An aspartate sat at the heart of this site, exposed on a loop, with a glycine just before it and a second aspartate just after. Around that acidic patch the surface turned aromatic, with tryptophans, tyrosines and phenylalanines within reach. The target was a plasmid pRiA4b ORF-3 family protein from Cyclobacterium, and the binder was a minibinder of 90 residues. Every structure and every outcome here was computed, and none was measured.

Target sequence: MSSSNIQLNPVKLGVQLENMPHGVYRKLLVPDYINMMQLHAVLQIAMGWTFSHLFQFMDTRQRPKLIASFGAFESYEEPLPYEYEAHRLLLKRDYMERIGRKNLWYWYDFGDDWWHKISFLKPTKQDLIEFKGIPICMDAYGKCPPEDVGGAWGYQDFCDAIDNKKHPEYRSYREWLGLDMKMPYELEKVSITPINETLRAYFHSREWSRDTQQSFQEGWVEFFESREVS

Starting binder sequence: MERGIDFLFELIAEAEEEADRGGTPEEREELAALKAGARDLAARYREETARFARGGTSADRRAVMNALKRILDPLTRGVMVLLYRVPRRQ

That aspartate was the target's D112. In the starting model the binder's K69, on helix 3, formed salt bridges with it and with the target's D109 and D148. Further along the same helix, the binder's S58 hydrogen-bonded to the target's E169, R61 paired with D157, and R62 lay against V149 and W176. On helix 1, the binder's R3 paired with the target's D113 and F7 rested near W107. This was the first parent sequence, and each mutant was compared with the best design so far.

The first mutant combined K69L, on helix 3, with V86S, in a loop near the binder's end. It was a far poorer predicted binder, and the parent stayed. The old lysine had bridged the target's D109, D112 and D148, while V86 had made no steady contact. The mutant's interface could not be placed reliably, so no new contacts can be quoted. Leucine carries no charge to offer three aspartates, which may explain the drop, although the two mutations were never separated.

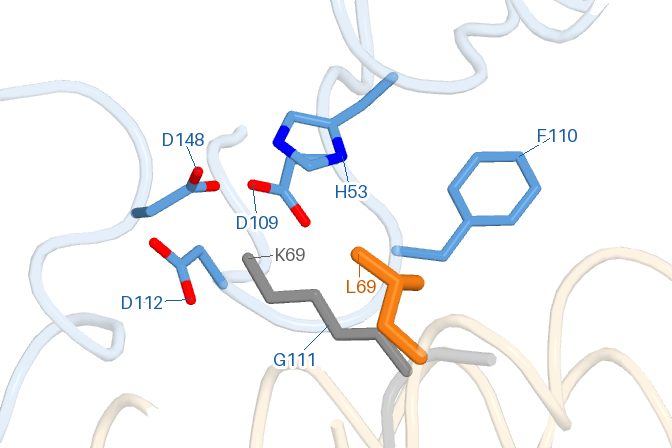
K69L in close-up, with the old side chain in gray, the new one in orange and the target's H53, D109, F110, G111, D112 and D148 in blue. Dashes in these pictures mark polar contacts in a single prediction; some don't hold up in repeat predictions, and the text doesn't count them.

Next came V81Y, towards the far end of helix 3. It was favored by the calculation and became part of the parent sequence. Valine had touched only the target's L80; tyrosine kept that contact and added E78. Nearby, the binder's N66 gained a hydrogen bond to the target's D148, and R77 gained one to Q56. The larger aromatic side chain probably covered more of the surface.

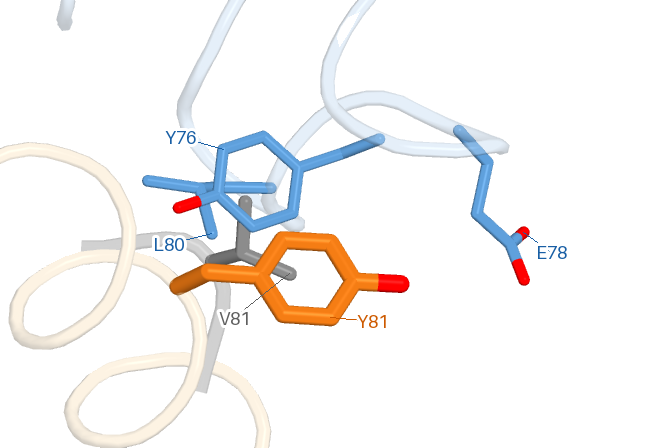
V81Y in close-up, beside the target's Y76, E78 and L80.

On helix 1, F7Y was predicted to be tolerated, with no real change in rank, so it was not carried forward. The phenylalanine had rested on the target's W107. Tyrosine did the same, and its side chain also hydrogen-bonded to the backbone of the target's R61. The added hydroxyl made that bond possible, yet the prediction showed no net benefit from it.

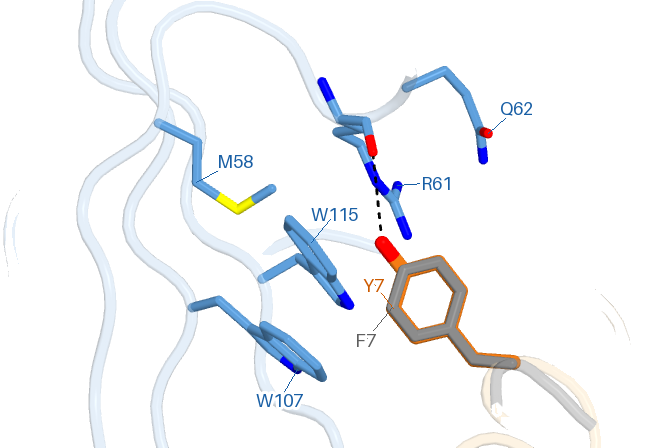
F7Y in close-up, with the target's M58, R61, Q62, W107 and W115.

The following mutant paired F7Y with T76V, on helix 3. Together they were predicted to be advantageous, and both entered the parent sequence. Y7 again bonded to the backbone of the target's R61 and now met W115 as well as W107. At position 76, threonine had touched the target's F110, and valine reached both F110 and W107. Since F7Y alone had changed little, the gain appeared only once T76V was added. Valine's nonpolar side chain plausibly suited those aromatic rings better than threonine's hydroxyl, but T76V was never tried by itself.

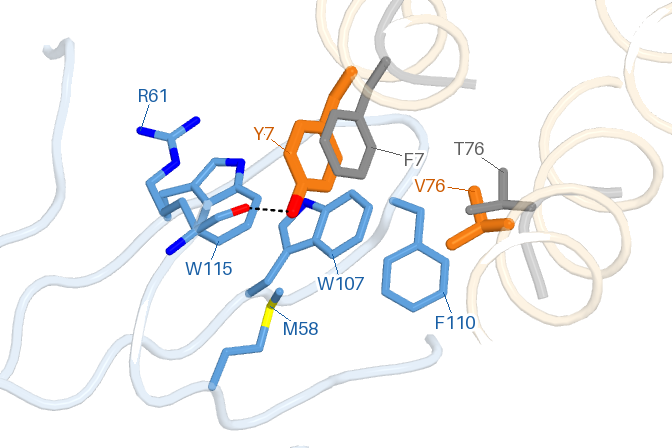
F7Y and T76V in close-up, with the target's M58, R61, W107, F110 and W115.

R3L on helix 1 was then combined with R62Y on helix 3. The calculation disfavored the pair strongly, and neither was kept. R3 had formed a salt bridge with the target's D113; L3 touched G111 instead. R62 had lain against the target's V149 and W176, whereas Y62 kept W176 and gained a hydrogen bond to D148. The binder's M1 also lost its backbone bond to the target's G111. An uncharged leucine could not replace the bridge to D113, which may be part of the cost, but the pair cannot be divided.

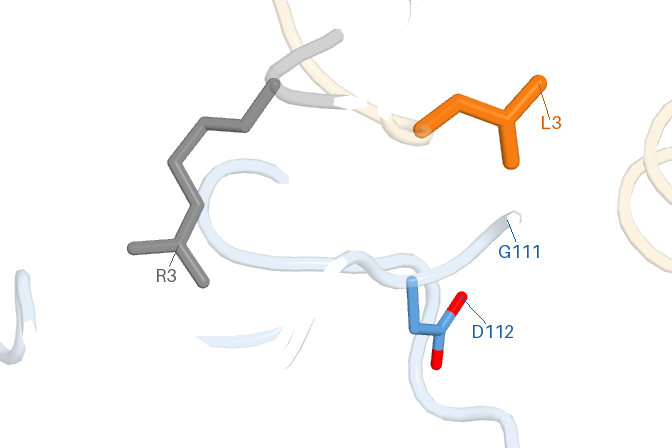
R3L in close-up, the old binder laid onto the new pose, with the target's G111 and D112.

R62F tested position 62 alone. It was predicted to be severely damaging, and the parent's arginine remained. Phenylalanine still met the target's W176 but lost V149. The neighboring R61 of the binder also lost its contact with the target's W153 and its salt bridge with D157. Phenylalanine is aromatic but has neither charge nor hydrogen-bonding groups, and that may have suited this mixed, partly acidic area poorly.

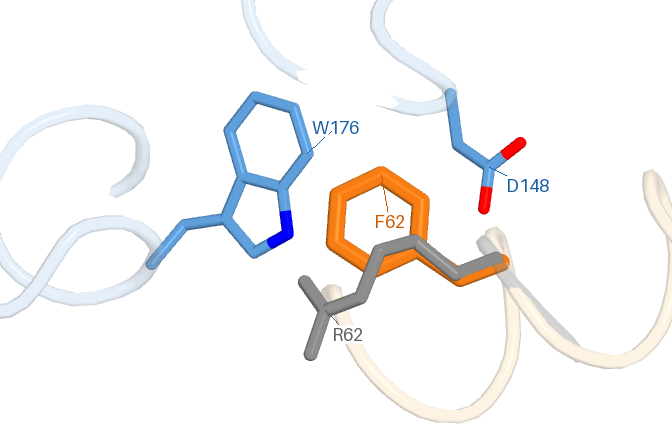
R62F in close-up, the old binder laid onto the new pose, with the target's D148 and W176.

Another double mutant joined M1T, at the very start of the binder, to D73M on helix 3. It was a far poorer predicted binder, so both changes were dropped. M1 had held the target's G111 through a backbone hydrogen bond and direct contact; T1 held nothing steadily. D73 had touched the target's L54, while M73 moved to Y76, W107 and F110. The whole pose shifted, and the binder's N66 lost its contacts with the target's D148. The new nonpolar contacts at position 73 evidently did not make up for the losses, but which mutation did the harm is unknown.

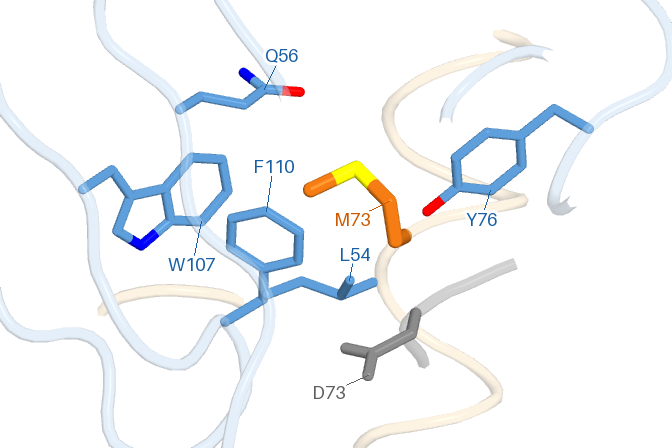
D73M in close-up, with the target's L54, Q56, Y76, W107 and F110.

M1S came together with R85Y, near the end of helix 3. This pair too was disfavored by a wide margin, and the parent sequence stood. S1 lost the bond to the target's G111 and only grazed D113. Position 85 made no steady contact either before or after. The binder's N66 also lost its hydrogen bond to the target's D148. Serine is smaller and more polar than methionine, so a weaker hold at the first residue is a reasonable suspicion, not a proven cause.

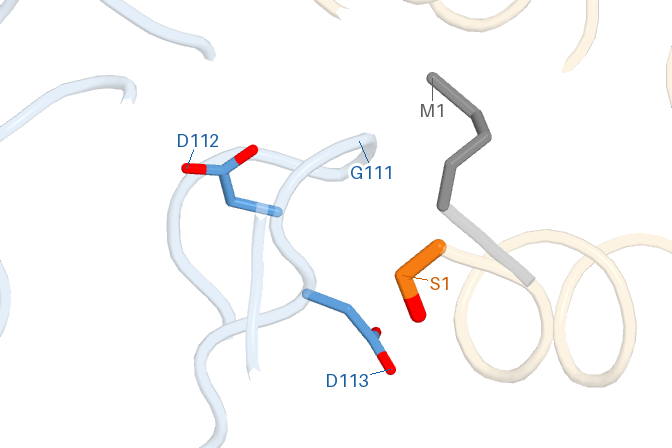
M1S in close-up, with the target's G111, D112 and D113.

With R77Y, on helix 3, the predicted rank hardly moved, and the arginine stayed. R77 had touched the target's L54 and hydrogen-bonded to the backbone of F70. Y77 spread across L54, F73, Y76, L80 and F110, and bonded to Q56 and E83. Elsewhere, the binder's E17 lost a salt bridge with the target's R63. Tyrosine could use both its ring and its hydroxyl here, but the longer list of contacts brought no predicted advantage.

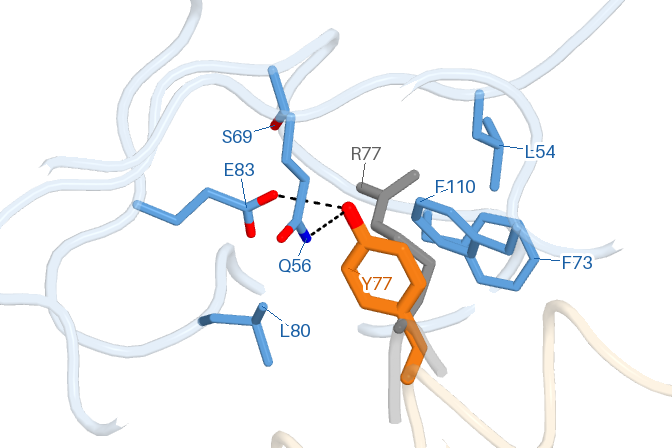
R77Y in close-up, with the target's L54, Q56, S69, F73, L80, E83 and F110.

S58N and R61Q, both on helix 3, were introduced together. The result was a much poorer predicted binder, and neither mutation was retained. S58 had hydrogen-bonded to the target's E169 through both its backbone and its side chain, and had touched Y173. N58 kept only a looser contact with E169. R61 had met the target's W153, bridged D157 and bonded to Y173, while Q61 held nothing steadily. Glutamine is polar but uncharged, so it could not restore the bridge to D157; how much S58N contributed remained open.

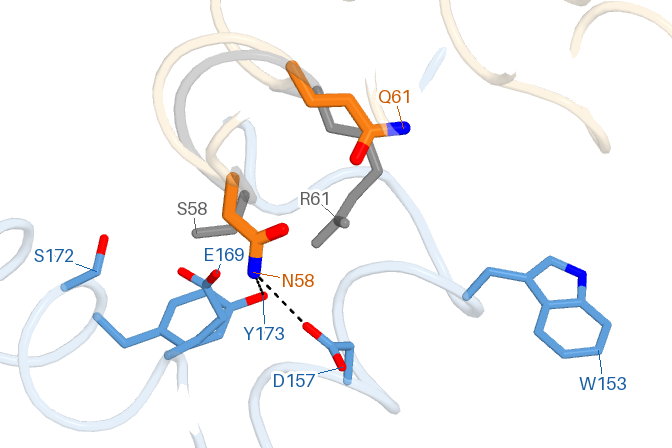
S58N and R61Q in close-up, with the target's W153, D157, E169, S172 and Y173.

R61V then changed position 61 by itself. It was predicted to be damaging, though less drastically than the previous pair, and R61 was kept. Valine lost the contacts with the target's W153, D157 and Y173 and found no steady replacement. The pose shifted as well, and the binder's Y7 exchanged its bond to the backbone of the target's R61 for one to Q56. A short, nonpolar side chain could neither pair with an aspartate nor hydrogen-bond to a tyrosine, which fits the poorer result.

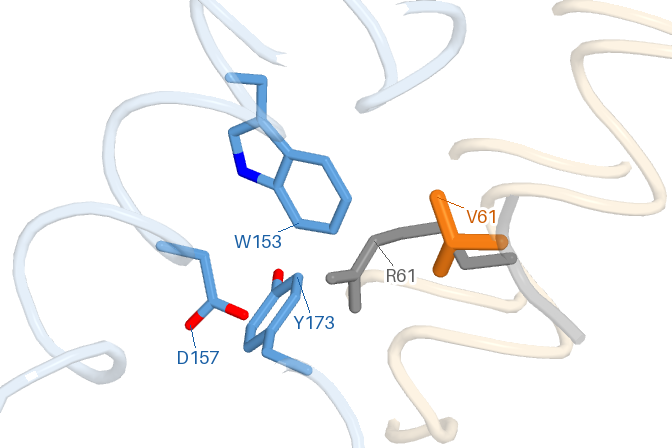
R61V in close-up, with the target's W153, D157 and Y173.

N66V and D73E, both on helix 3, made up the next mutant. The calculation favored them together, and both joined the parent sequence. N66 had hydrogen-bonded to the target's D148, and V66 kept contact without that bond. D73 had touched only L54, whereas E73 kept L54 and gained a hydrogen bond to H53, despite sitting near the like-charged D109. The pose shifted, and the binder's G4 formed a backbone bond with the target's F110. Glutamate is longer than aspartate, which may have helped it reach the histidine, but the two mutations were not tested apart.

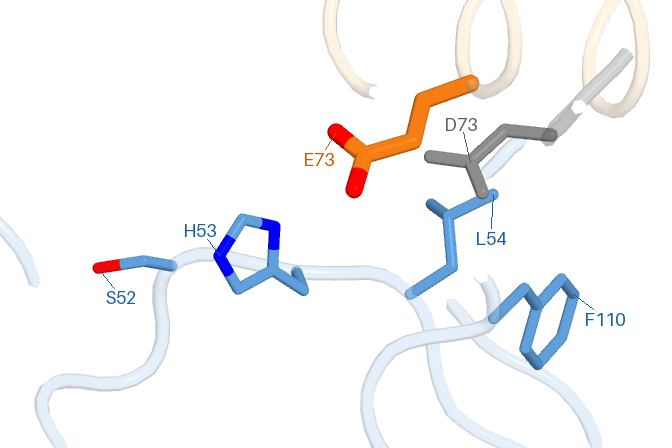
D73E in close-up, with the target's S52, H53, L54 and F110.

Position 81 came up again with Y81R. This time the mutation was tolerated, with about the same predicted rank, and the tyrosine stayed. Y81 had rested on the target's F73, Y76 and L80, while R81 made only slight contact with A72 and F73. The contacts do not explain why so little was lost.

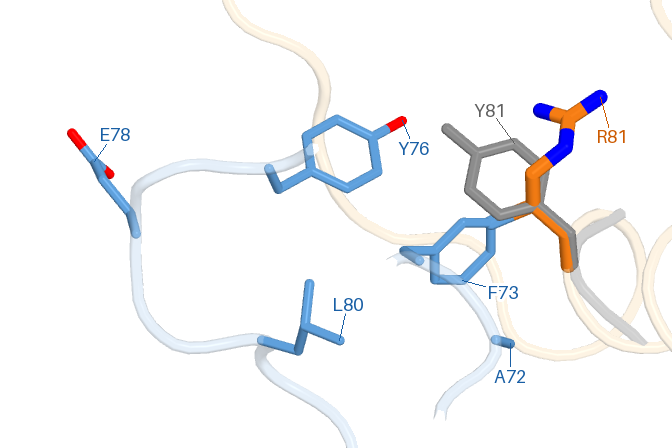
Y81R in close-up, with the target's A72, F73, Y76, E78 and L80.

G78S, also on helix 3, was predicted to be neutral, and the glycine was kept. G78 had made only a fleeting contact with the target's Y76, and S78 made none that lasted. Both side chains are very small, so a small effect was unsurprising.

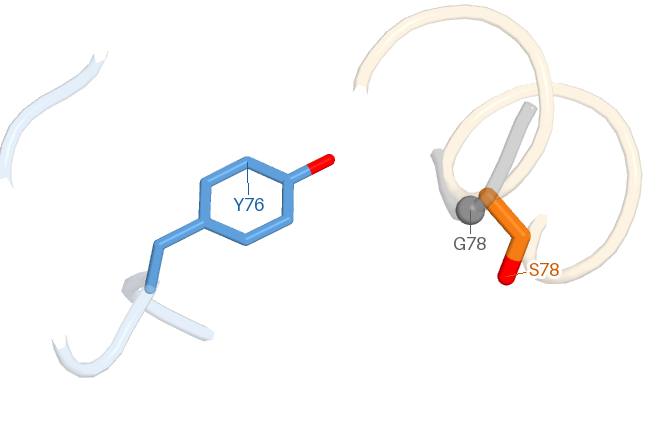
G78S in close-up, beside the target's Y76.

R62F returned, this time with E73Y. The pair was strongly disfavored by the calculation, and the parent was unchanged. R62 had met the target's V149, Y173 and W176, and E73 had bonded to H53 while touching L54. The mutant's binding pose was too uncertain to supply new contacts. R62F had already been severely damaging alone, in an earlier parent, so the separate effect of E73Y cannot be read from this result.

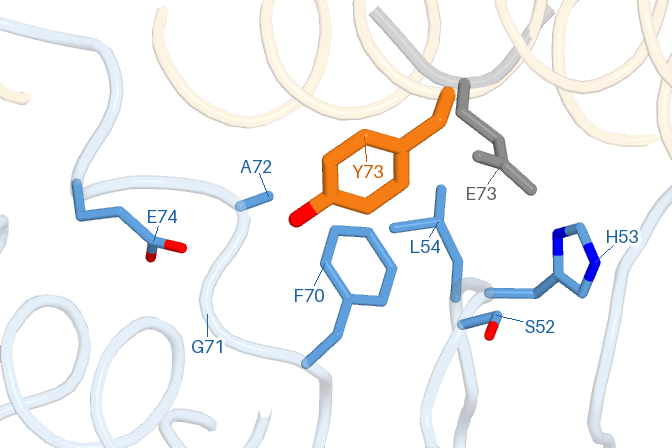
E73Y in close-up, the variant laid onto the earlier design's pose, with the target's S52, H53, L54, F70, G71, A72 and E74.

R85E, near the end of helix 3, was a poorer predicted binder, and the arginine remained. R85 had touched the target's L80; E85 touched Y82 instead. The pose shifted, and the binder's G4 lost its backbone bond with the target's F110. Reversing the charge beside a target with several nearby acids may have been unfavorable, though no salt bridge was seen at R85 itself.

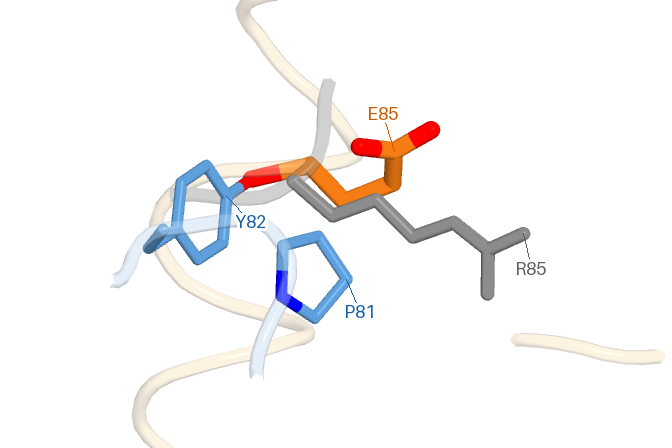
R85E in close-up, the old binder laid onto the new pose, with the target's P81 and Y82.

The best design overall was therefore the parent carrying F7Y, N66V, D73E, T76V and V81Y, and it was predicted to be a far better binder than the start.

Final binder sequence: MERGIDYLFELIAEAEEEADRGGTPEEREELAALKAGARDLAARYREETARFARGGTSADRRAVMVALKRILEPLVRGVMYLLYRVPRRQ

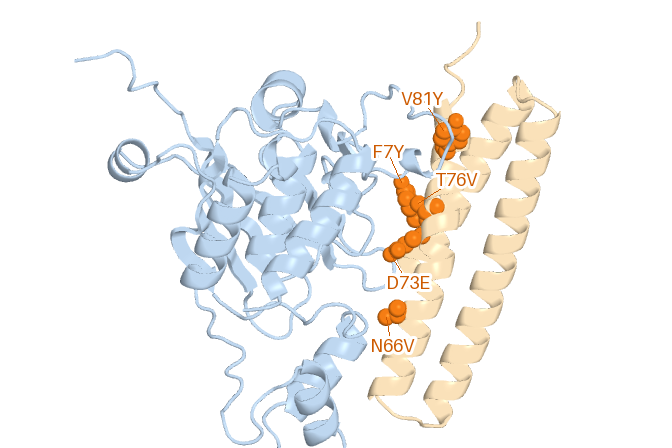
The whole final complex, with the target in pale blue, the binder in pale orange and the side chains that differ from the start as orange spheres.

What did this target want from a binder? The predictions favored a positive charge facing the acidic loop: K69 still bridged the target's D109, D112 and D148, and the only mutant without it fell far behind, albeit with a second change. They favored arginine at 62, where phenylalanine alone was severely damaging, and at 61, where valine alone was damaging. S58, with its bonds to the target's E169, and R3, near D113, looked worth keeping, but each was changed only in a pair.

Along the aromatic and nonpolar surface, valine at 76 and tyrosine at 81 appeared in favored mutants. Position 81 later tolerated arginine, position 77 accepted arginine or tyrosine, and position 7 took phenylalanine or tyrosine about equally. Glutamate at 73 and valine at 66 were favored only as a pair. Methionine at the first position was the cautious choice, since both mutants that replaced it did far worse, each with a partner mutation.

The predictions advised against removing charge at 61 or 62, and against placing a negative charge at 85. They also advised against judging a mutation by its number of contacts, because R77Y gained many and ranked no better.